# A nanobody against a MepB family protein from *Facklamia*

## The target and its binding site

The target was a MepB family protein from *Facklamia*, and the sequence studied may be one domain of it. The binder was a nanobody of 122 residues. Both chains were numbered sequentially, so nanobody positions do not follow an antibody scheme.

Target sequence: MLVIKSKQMIMTYLKINDWLNEVENIEFENQNSEYEGCSFIYKDALYRARMAKITPKKKGAFVAIWQKGKNGKNEPFSVSDSNERLLIGVREENQTGIFDFPVHILENKGLYKSSRFKGKMGFRLYPSWVDELNETAKKSQKWQNDYFTQLSNE

Starting nanobody sequence: QVQLQESGGGLVQPGGSLTLSCAASGYTDDILQMGWFRQAPGKENEGVAAIKGDGGTQTYADSVKGRFTISRDNAKDTVYLRMNSLKPEDTAIYYCASLVRDIEKRGSQVYWGQGTQVTVSS

Folding the sequences together gives this model.
Amino acid sequence: MLVIKSKQMIMTYLKINDWLNEVENIEFENQNSEYEGCSFIYKDALYRARMAKITPKKKGAFVAIWQKGKNGKNEPFSVSDSNERLLIGVREENQTGIFDFPVHILENKGLYKSSRFKGKMGFRLYPSWVDELNETAKKSQKWQNDYFTQLSNE
Amino acid sequence: QVQLQESGGGLVQPGGSLTLSCAASGYTDDILQMGWFRQAPGKENEGVAAIKGDGGTQTYADSVKGRFTISRDNAKDTVYLRMNSLKPEDTAIYYCASLVRDIEKRGSQVYWGQGTQVTVSS
């Protein structure tokens, strides 16, 4: 079976969708290093990418979506470009997948900061392989899975 | 779901040719795209070529453009990779991949074949 490492997960996902394009202007983040954050340009759109963390005592995964603001305090992400996308990789044992969220979905869910919502510093993700969720988590999984691609399952 | 079976790998001299095939079985009507990845020892995997489910769009990595051709036989749900002018750097395990819509769980799923070895050696 093909081994897909964390960095390669994102590149594999992009190549499955469009094999000729290359990432541009890749910038690595100093904050939230455990989430392997970076940003880049792909197909003329800004991407922010992160790896979520599996939490042993809670189902699903968690990802931080904050940055340092101009005042030096941590603040949630806000939309800088209508074409922006947030990519979040998840690895749990041999199961891997990518969430690819358009930013307008994140605004509508109150996850990104906007005029309607203050945004959040992080949130939980429920890949399609996660079972036995309570009703609140099931609702989250349902809408999140519209944006999910499972890359492998062993 | 979808099962993929590759064949056609082997040992070939530089400048030679091989054709790989990937037969899909199972619920193949939901396949959105099929393609090939490869991984050489000690290297990261790389995409090689893909063909979309509409049958018209083919894409290639720069390293193989002009030498490799991907095609699809919709009647047999089989994808072919014709490799010409092979070079030692083409040596790798070649994996077939399919992107499939997951109607039950929503979203998509990638299925992988087991891989077929291609060795280009003088």
């Amino acid at each position: 079976m093909l081994v897909i490492k964390s960095k390669q997960m994102i590149m594999t996902y992009l190549k499955i969708n469009d094999w000729l394009n290359e990432v541009e202007n890749i910038e690595f983040e100093n904050q939230n290093s455990e989430y392997e954050g970076c940003s880049f340009i792909y197909k003329d759109a800004l991407y922010r990418a992160r790896m979520a963390k599996i939490t042993p005592k809670k189902k699903g995964a968690f990802v931080a979506i904050w940055q340092k603001g101009k005042n030096g305090k941590n603040e949630p992400f806000s939309v800088s470009d209508s074409n922006e996308r947030l990519l979040i990789g998840v690895r749990e044992e041999n199961q891997t997948g990518i969430f690819d969220f358009p930013v307008h979905i994140l605004e509508n869910k109150g996850l990104y900061k906007s005029s309607r919502f203050k945004g959040k510093m992080g949130f939980r993700l429920y890949p399609s392989w996660v079972d036995e969720l309570n009703e609140t988590a099931k609702k989250s999984q349902k809408w999140q899975n519209d944006y999910f691609t499972q890359l492998s399952n062993e | 779901q979808v099962q993929l079976q590759e064949s056609g790998g082997g040992l070939v001299q530089p400048g030679g040719s091989l054709t790989l095939s990937c037969a899909a079985s199972g619920y193949t009507d939901d396949i959105l795209q099929m393609g090939w990845f490869r991984q050489a020892p000690g290297k990261e995997n790389e995409g090689v070529a893909a063909i979309k489910g509409d049958g018209g769009t083919q894409t290639y990595a720069d390293s193989v453009k002009g030498r490799f051709t991907i095609s699809r036989d919709n009647a047999k749900d089989t994808v072919y990779l014709r490799m010409n002018s092979l070079k030692p750097e083409d040596t790798a395990i070649y994996y077939c991949a399919s992107l499939v819509r997951d109607i039950e769980k929503r979203g998509s799923q990638v299925y992988w074949g087991q891989g077929t070895q291609v060795t280009v050696s003088s």

The site combined a helix running from Q8 to N17, a second helical segment at K142, N145 and D146, the strand F148 to Q150, and the loop ending at E154. The N-terminal residues M1 to I4 lay alongside. In the starting model, CDR3 of the nanobody paired with the strand through its backbone, while CDR1, CDR2 and several framework residues faced the first helix and the N-terminus. All structures, and every change in binding, were computed predictions and not laboratory measurements. Each trial was compared with the baseline, the best design up to that point.

## CDR3 opposite the first helix

Trial 1 combined A50I in CDR2 with L99D and V110Q in CDR3. Together the edits were predicted to disfavor binding to the target strongly, and the baseline was kept. In the baseline, A50 touched the target's W19, L99 rested against I16, and V110 met I16 and L151 while its backbone paired with Q150. The variant gave no reliable model of the bound state, so its new contacts could not be read. A charge facing I16 may have contributed, but the trial could not separate the three edits.

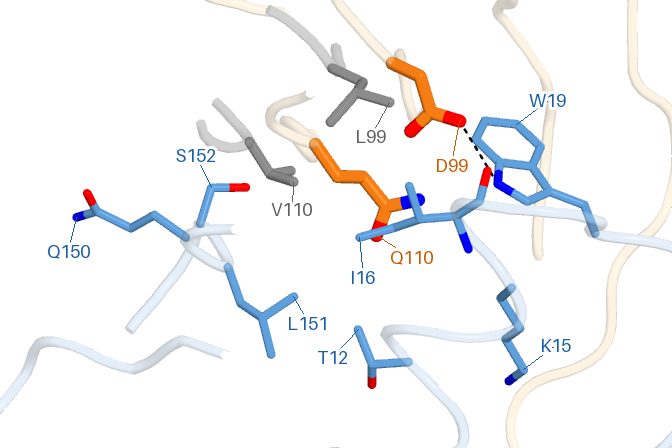
V110Q and L99D near target residues T12, K15, I16, W19, Q150, L151 and S152, with old side chains gray, new ones orange and the target's blue. Each close-up shows one of several predicted models, with close polar atoms joined by dashes; only those that persist from model to model count as bonds in the text.

Trial 2 tested L99D alone. The predicted change in binding was a large decrease, and the baseline stood. Again no trustworthy bound model emerged. L99 had offered a greasy side chain to I16, and the likely reason for the loss is that aspartate put a negative charge against that nonpolar residue.

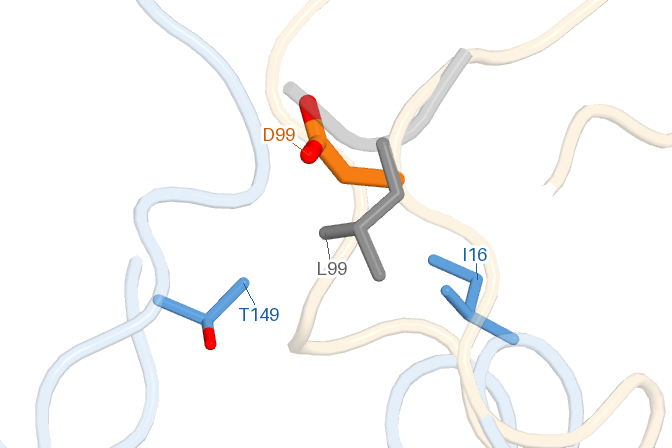
L99D laid onto the earlier design's pose, with target residues I16 and T149.

## The CDR3 strand and the target's C-terminal loop

Trial 3 made the edit G107K in CDR3. Predicted affinity for the target rose relative to the baseline, and K107 was carried forward. G107 had shared a backbone hydrogen bond with N145; K107 instead formed a salt bridge with E154. The attraction between opposite charges probably helped. Framework residues Q39 and Y95 also gained hydrogen bonds to the backbone of the target's N-terminal residues, which may have added to the effect.

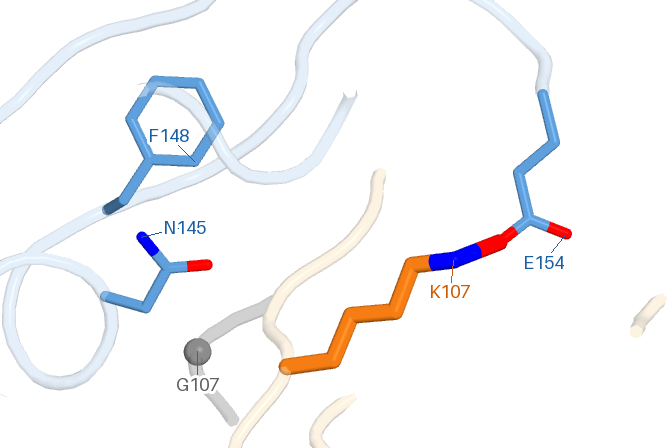
G107K with target residues N145, F148 and E154.

Trial 4 made the edit Q109Y, two positions along. The variant was expected to fall far short of the baseline in binding the target, so Q109 remained. Q109 had touched Q150 and E154 and hydrogen-bonded to the backbone of S152. Y109 kept the two contacts but lost the hydrogen bond, and the salt bridge between K107 and E154 disappeared as well. The bulkier aromatic ring probably disturbed its surroundings, an inference consistent with both losses.

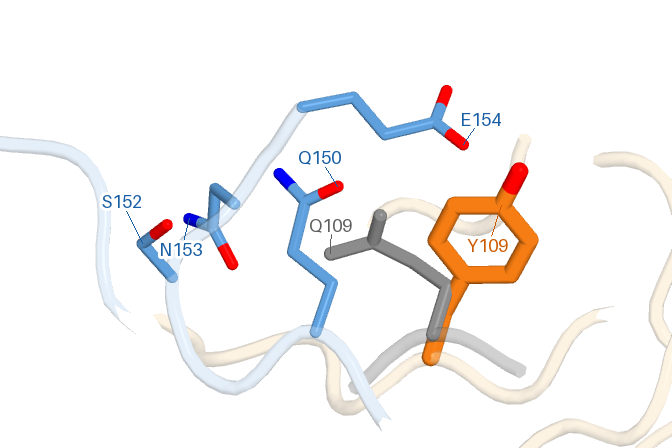
Q109Y with target residues Q150, S152, N153 and E154.

Trial 5 made the edit K105R, also in CDR3. It was predicted to have a roughly neutral influence on binding to the target, and it was not adopted. K105 had no lasting contact in the baseline, whereas R105 formed a salt bridge with E154. Since K107 already paired with that glutamate, a second positive charge may have been largely redundant.

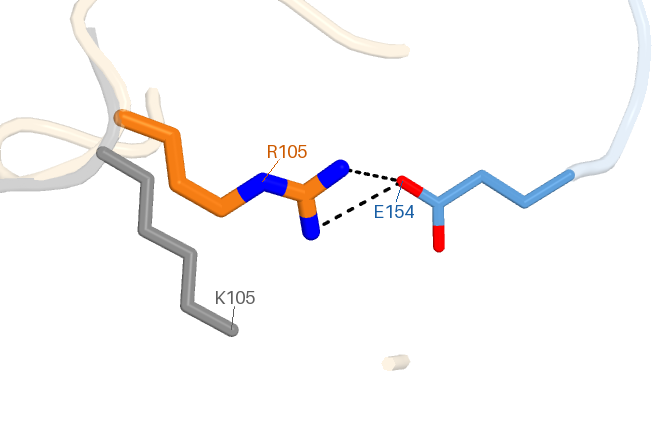
K105R with target residue E154.

Trial 6 combined R101K and S108I. The predicted change in binding was close to none, and the baseline was retained. R101 had formed a salt bridge with D146, which K101 did not keep; R106 also paired with D146 in the baseline, which may have softened that loss. I108 preserved the contact with T149 and the backbone pairing with Q150, and added backbone pairing with F148. The two edits were not tested apart, so opposing effects remain possible.

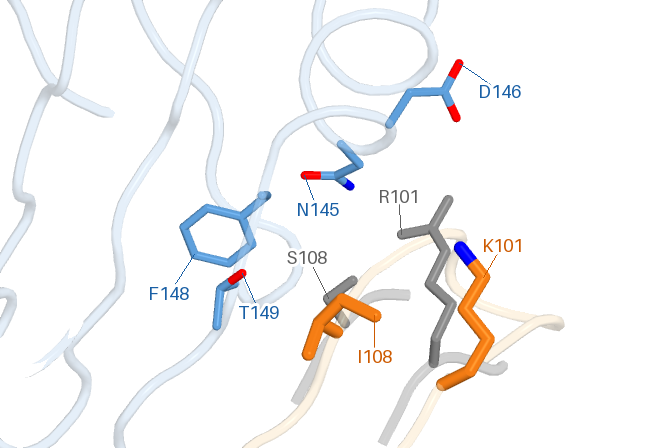
S108I and R101K with target residues N145, D146, F148 and T149.

## CDR2 and the length of CDR3

Trial 7 made the edit K52R in CDR2. Predicted affinity for the target stayed about level with the baseline, and K52 was kept. K52 had only grazed N17, and R52 made no lasting contact. Exchanging one positive side chain for another at the margin of the interface would be expected to matter little.

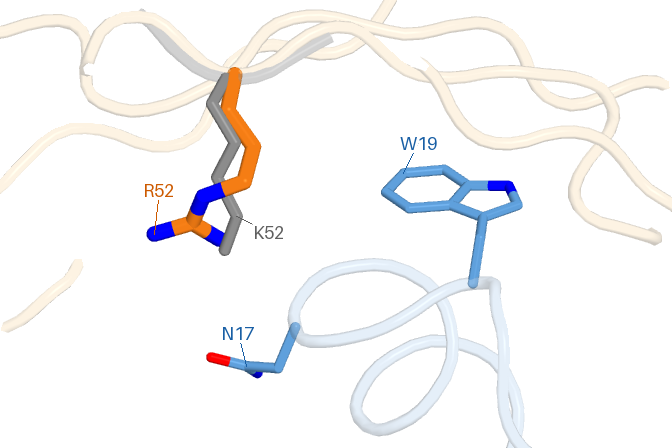
K52R with target residues N17 and W19.

Trial 8 combined L99K, R101K and R106D in CDR3. The variant was expected to fall far short of the baseline in binding the target, and none of the edits was kept. In the baseline L99 covered I16, R101 paired with D146, and R106 both paired with D146 and lay against K142 despite their like charges. No dependable bound model was obtained for the variant. An aspartate at 106 would bring a negative charge towards D146, a plausible penalty, though the trial could not isolate it.

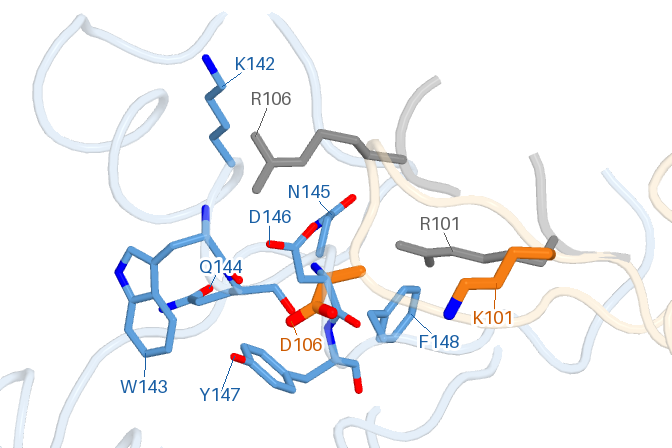
R106D and R101K laid onto the earlier design's pose, with target residues K142, W143, Q144, N145, D146, Y147 and F148.

Trial 9 combined L99Y and K107R. Together they were predicted to be about neutral for binding to the target, and the baseline stayed unchanged. Y99 still covered I16 and added contact and a hydrogen bond with N17. R107 kept the salt bridge with E154 and reached S128, F148 and Q150. The extra contacts brought no predicted gain, and the model does not show why.

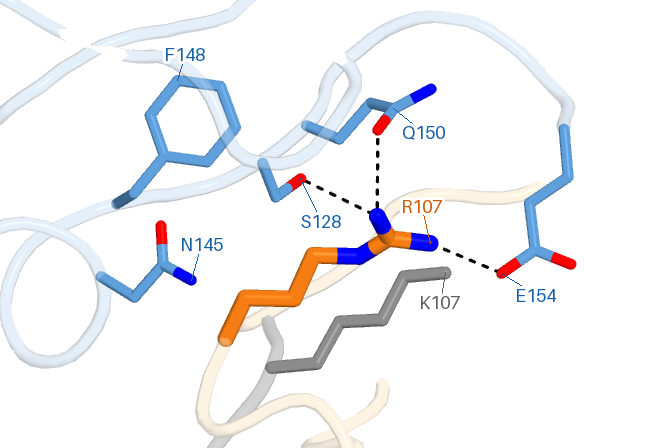
K107R with target residues S128, N145, F148, Q150 and E154.

## CDR1 and CDR2 over the first helix

Trial 10 combined Q33K in CDR1 with D54S in CDR2. The predicted change in binding was an increase, and both edits were carried forward. Q33 had hydrogen-bonded to the backbone of I16; K33 hydrogen-bonded to the backbone of N17 and lay against W19. Position 54 had no lasting contact before or after. The new lysine contacts may explain the gain, but D54S was never tested alone. Some framework hydrogen bonds to the N-terminus were lost.

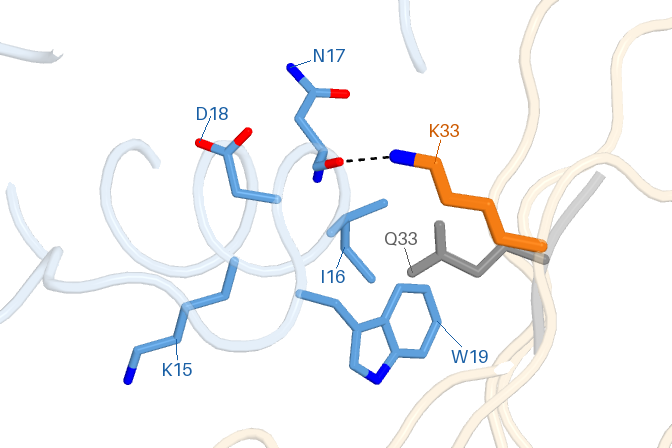
Q33K with target residues K15, I16, N17, D18 and W19.

Trial 11 combined K33R and K107E. Predicted affinity for the target fell relative to the baseline, and both lysines were retained. R33 touched N17 but lost the backbone hydrogen bond and the contact with W19. K107 had lightly touched S128, Q150 and E154, while E107 only grazed N145. A negative charge near E154 was probably unfavorable, although the contribution of K33R could not be separated.

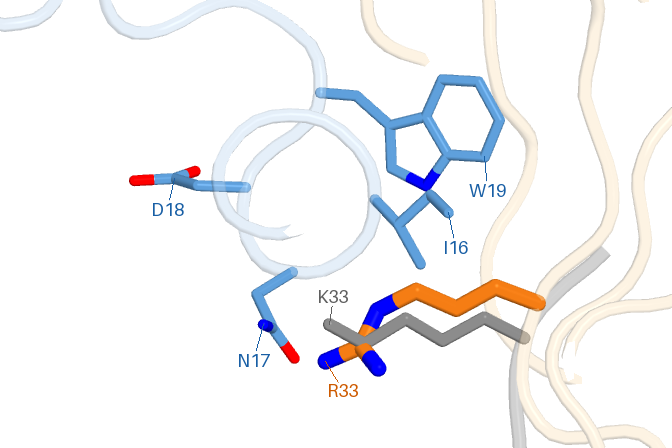
K33R with target residues I16, N17, D18 and W19.

Trial 12 combined G35M in CDR1, T59I in CDR2 and S108N in CDR3. The variant was expected to surpass the baseline in binding the target, and all three edits were carried forward. G35 had barely met W19, whereas M35 covered I16. T59 had lightly touched W19 and L20; I59 settled against D18 and L20. N108 kept the contact with T149 and paired through its backbone with both F148 and Q150. Added nonpolar surface at 35 and 59 may have helped, but the shares of the three edits are unknown.

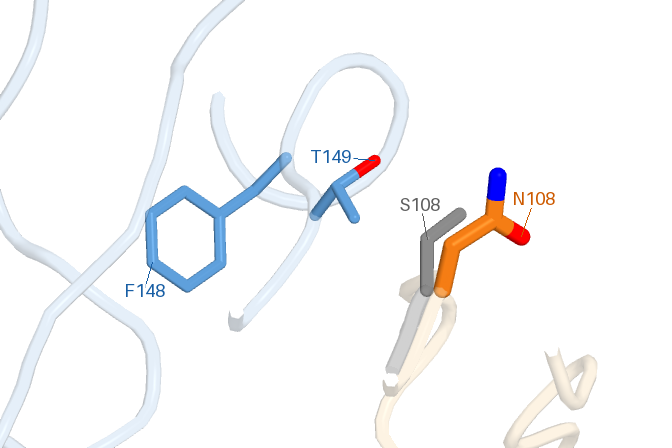
S108N with target residues F148 and T149.

Trial 13 combined L99P and K105Y. The pair was predicted to disfavor binding to the target strongly, and the baseline was kept. P99 still touched I16 and added L20, while Y105 lost the slight contacts K105 had made with N145 and E154. Elsewhere, K33 lost a hydrogen bond to the backbone of I16, and N45 lost its hydrogen bonds to K15. Proline's rigidity may have disturbed the loop, but the contacts do not settle the cause.

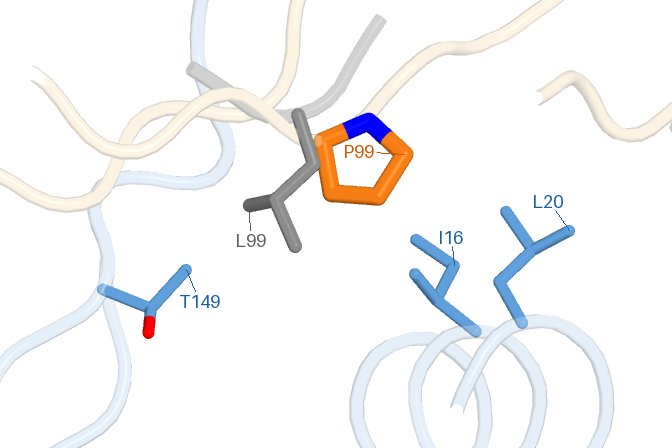
L99P with target residues I16, L20 and T149.

## The polar centre of CDR3

Trial 14 combined R106E, K107H and Q109N. The predicted change in binding was a decrease, and the baseline was retained. R106 had paired with D146 and lain against K142; E106 only grazed that area. H107 kept contact with S128 and F148 but lost the salt bridge with E154, and N109 lost the hydrogen bond to the backbone of S152. The loss of charge pairing offers a plausible explanation for the set as a whole.

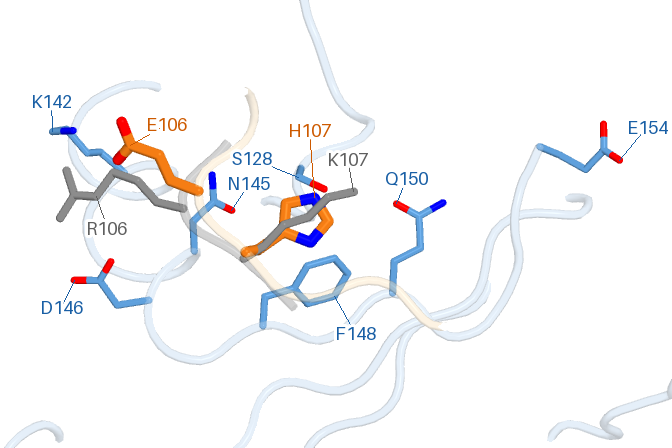
K107H and R106E with target residues S128, K142, N145, D146, F148, Q150 and E154.

Trial 15 combined R106N, K107L and Y111S. Predicted affinity for the target fell far below that of the baseline, and no edit was adopted. N106 kept a hydrogen bond to D146 but not the salt bridge, L107 touched S128 and N145 without pairing with E154, and S111 lost slight contacts with N153 and E154. Replacing two positive charges with neutral side chains probably weakened the attraction to these acids.

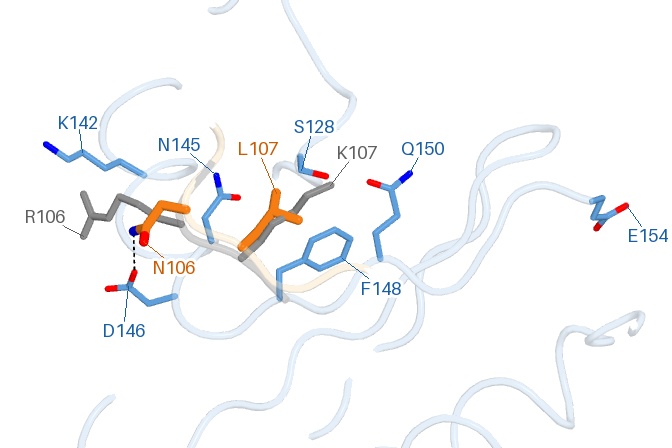
K107L and R106N with target residues S128, K142, N145, D146, F148, Q150 and E154.

The best design overall was therefore the baseline set in trial 12, carrying Q33K, G35M, D54S, T59I, G107K and S108N. It was predicted to bind far better than the starting nanobody.

Final nanobody sequence: QVQLQESGGGLVQPGGSLTLSCAASGYTDDILKMMWFRQAPGKENEGVAAIKGSGGTQIYADSVKGRFTISRDNAKDTVYLRMNSLKPEDTAIYYCASLVRDIEKRKNQVYWGQGTQVTVSS

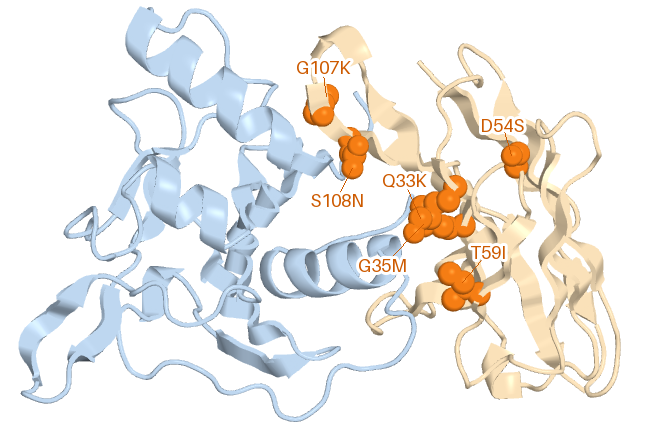
The whole final complex, with the target pale blue, the binder pale orange and the side chains that differ from the start shown as orange spheres.

## What this target wants from a binder

The predictions favored a nonpolar side chain at nanobody position 99, facing the target's I16. Leucine was never improved upon: aspartate alone was strongly unfavorable, tyrosine was tolerated alongside K107R, and lysine and proline appeared only in failing combinations. Methionine at 35 and isoleucine at 59 extended this nonpolar surface, but their benefit was seen only together with S108N.

Position 107 favored a positive charge able to meet E154. Lysine helped on its own and arginine held level beside L99Y, whereas glutamate, histidine and leucine occurred in weaker combinations. Arginine at 106, paired with D146, was likewise better kept, although its replacements were always tested in company. Glutamine suited 109, where it hydrogen-bonded to the backbone of S152; tyrosine there was strongly unfavorable by itself. Lysine at 33 was favored together with D54S, and in the final model it paired with D18.

The predictions therefore advised against charge facing I16, acidic groups near D146 or E154, and a bulky aromatic ring at 109. They also showed that an added contact, such as the salt bridge of K105R, need not bring a predicted gain.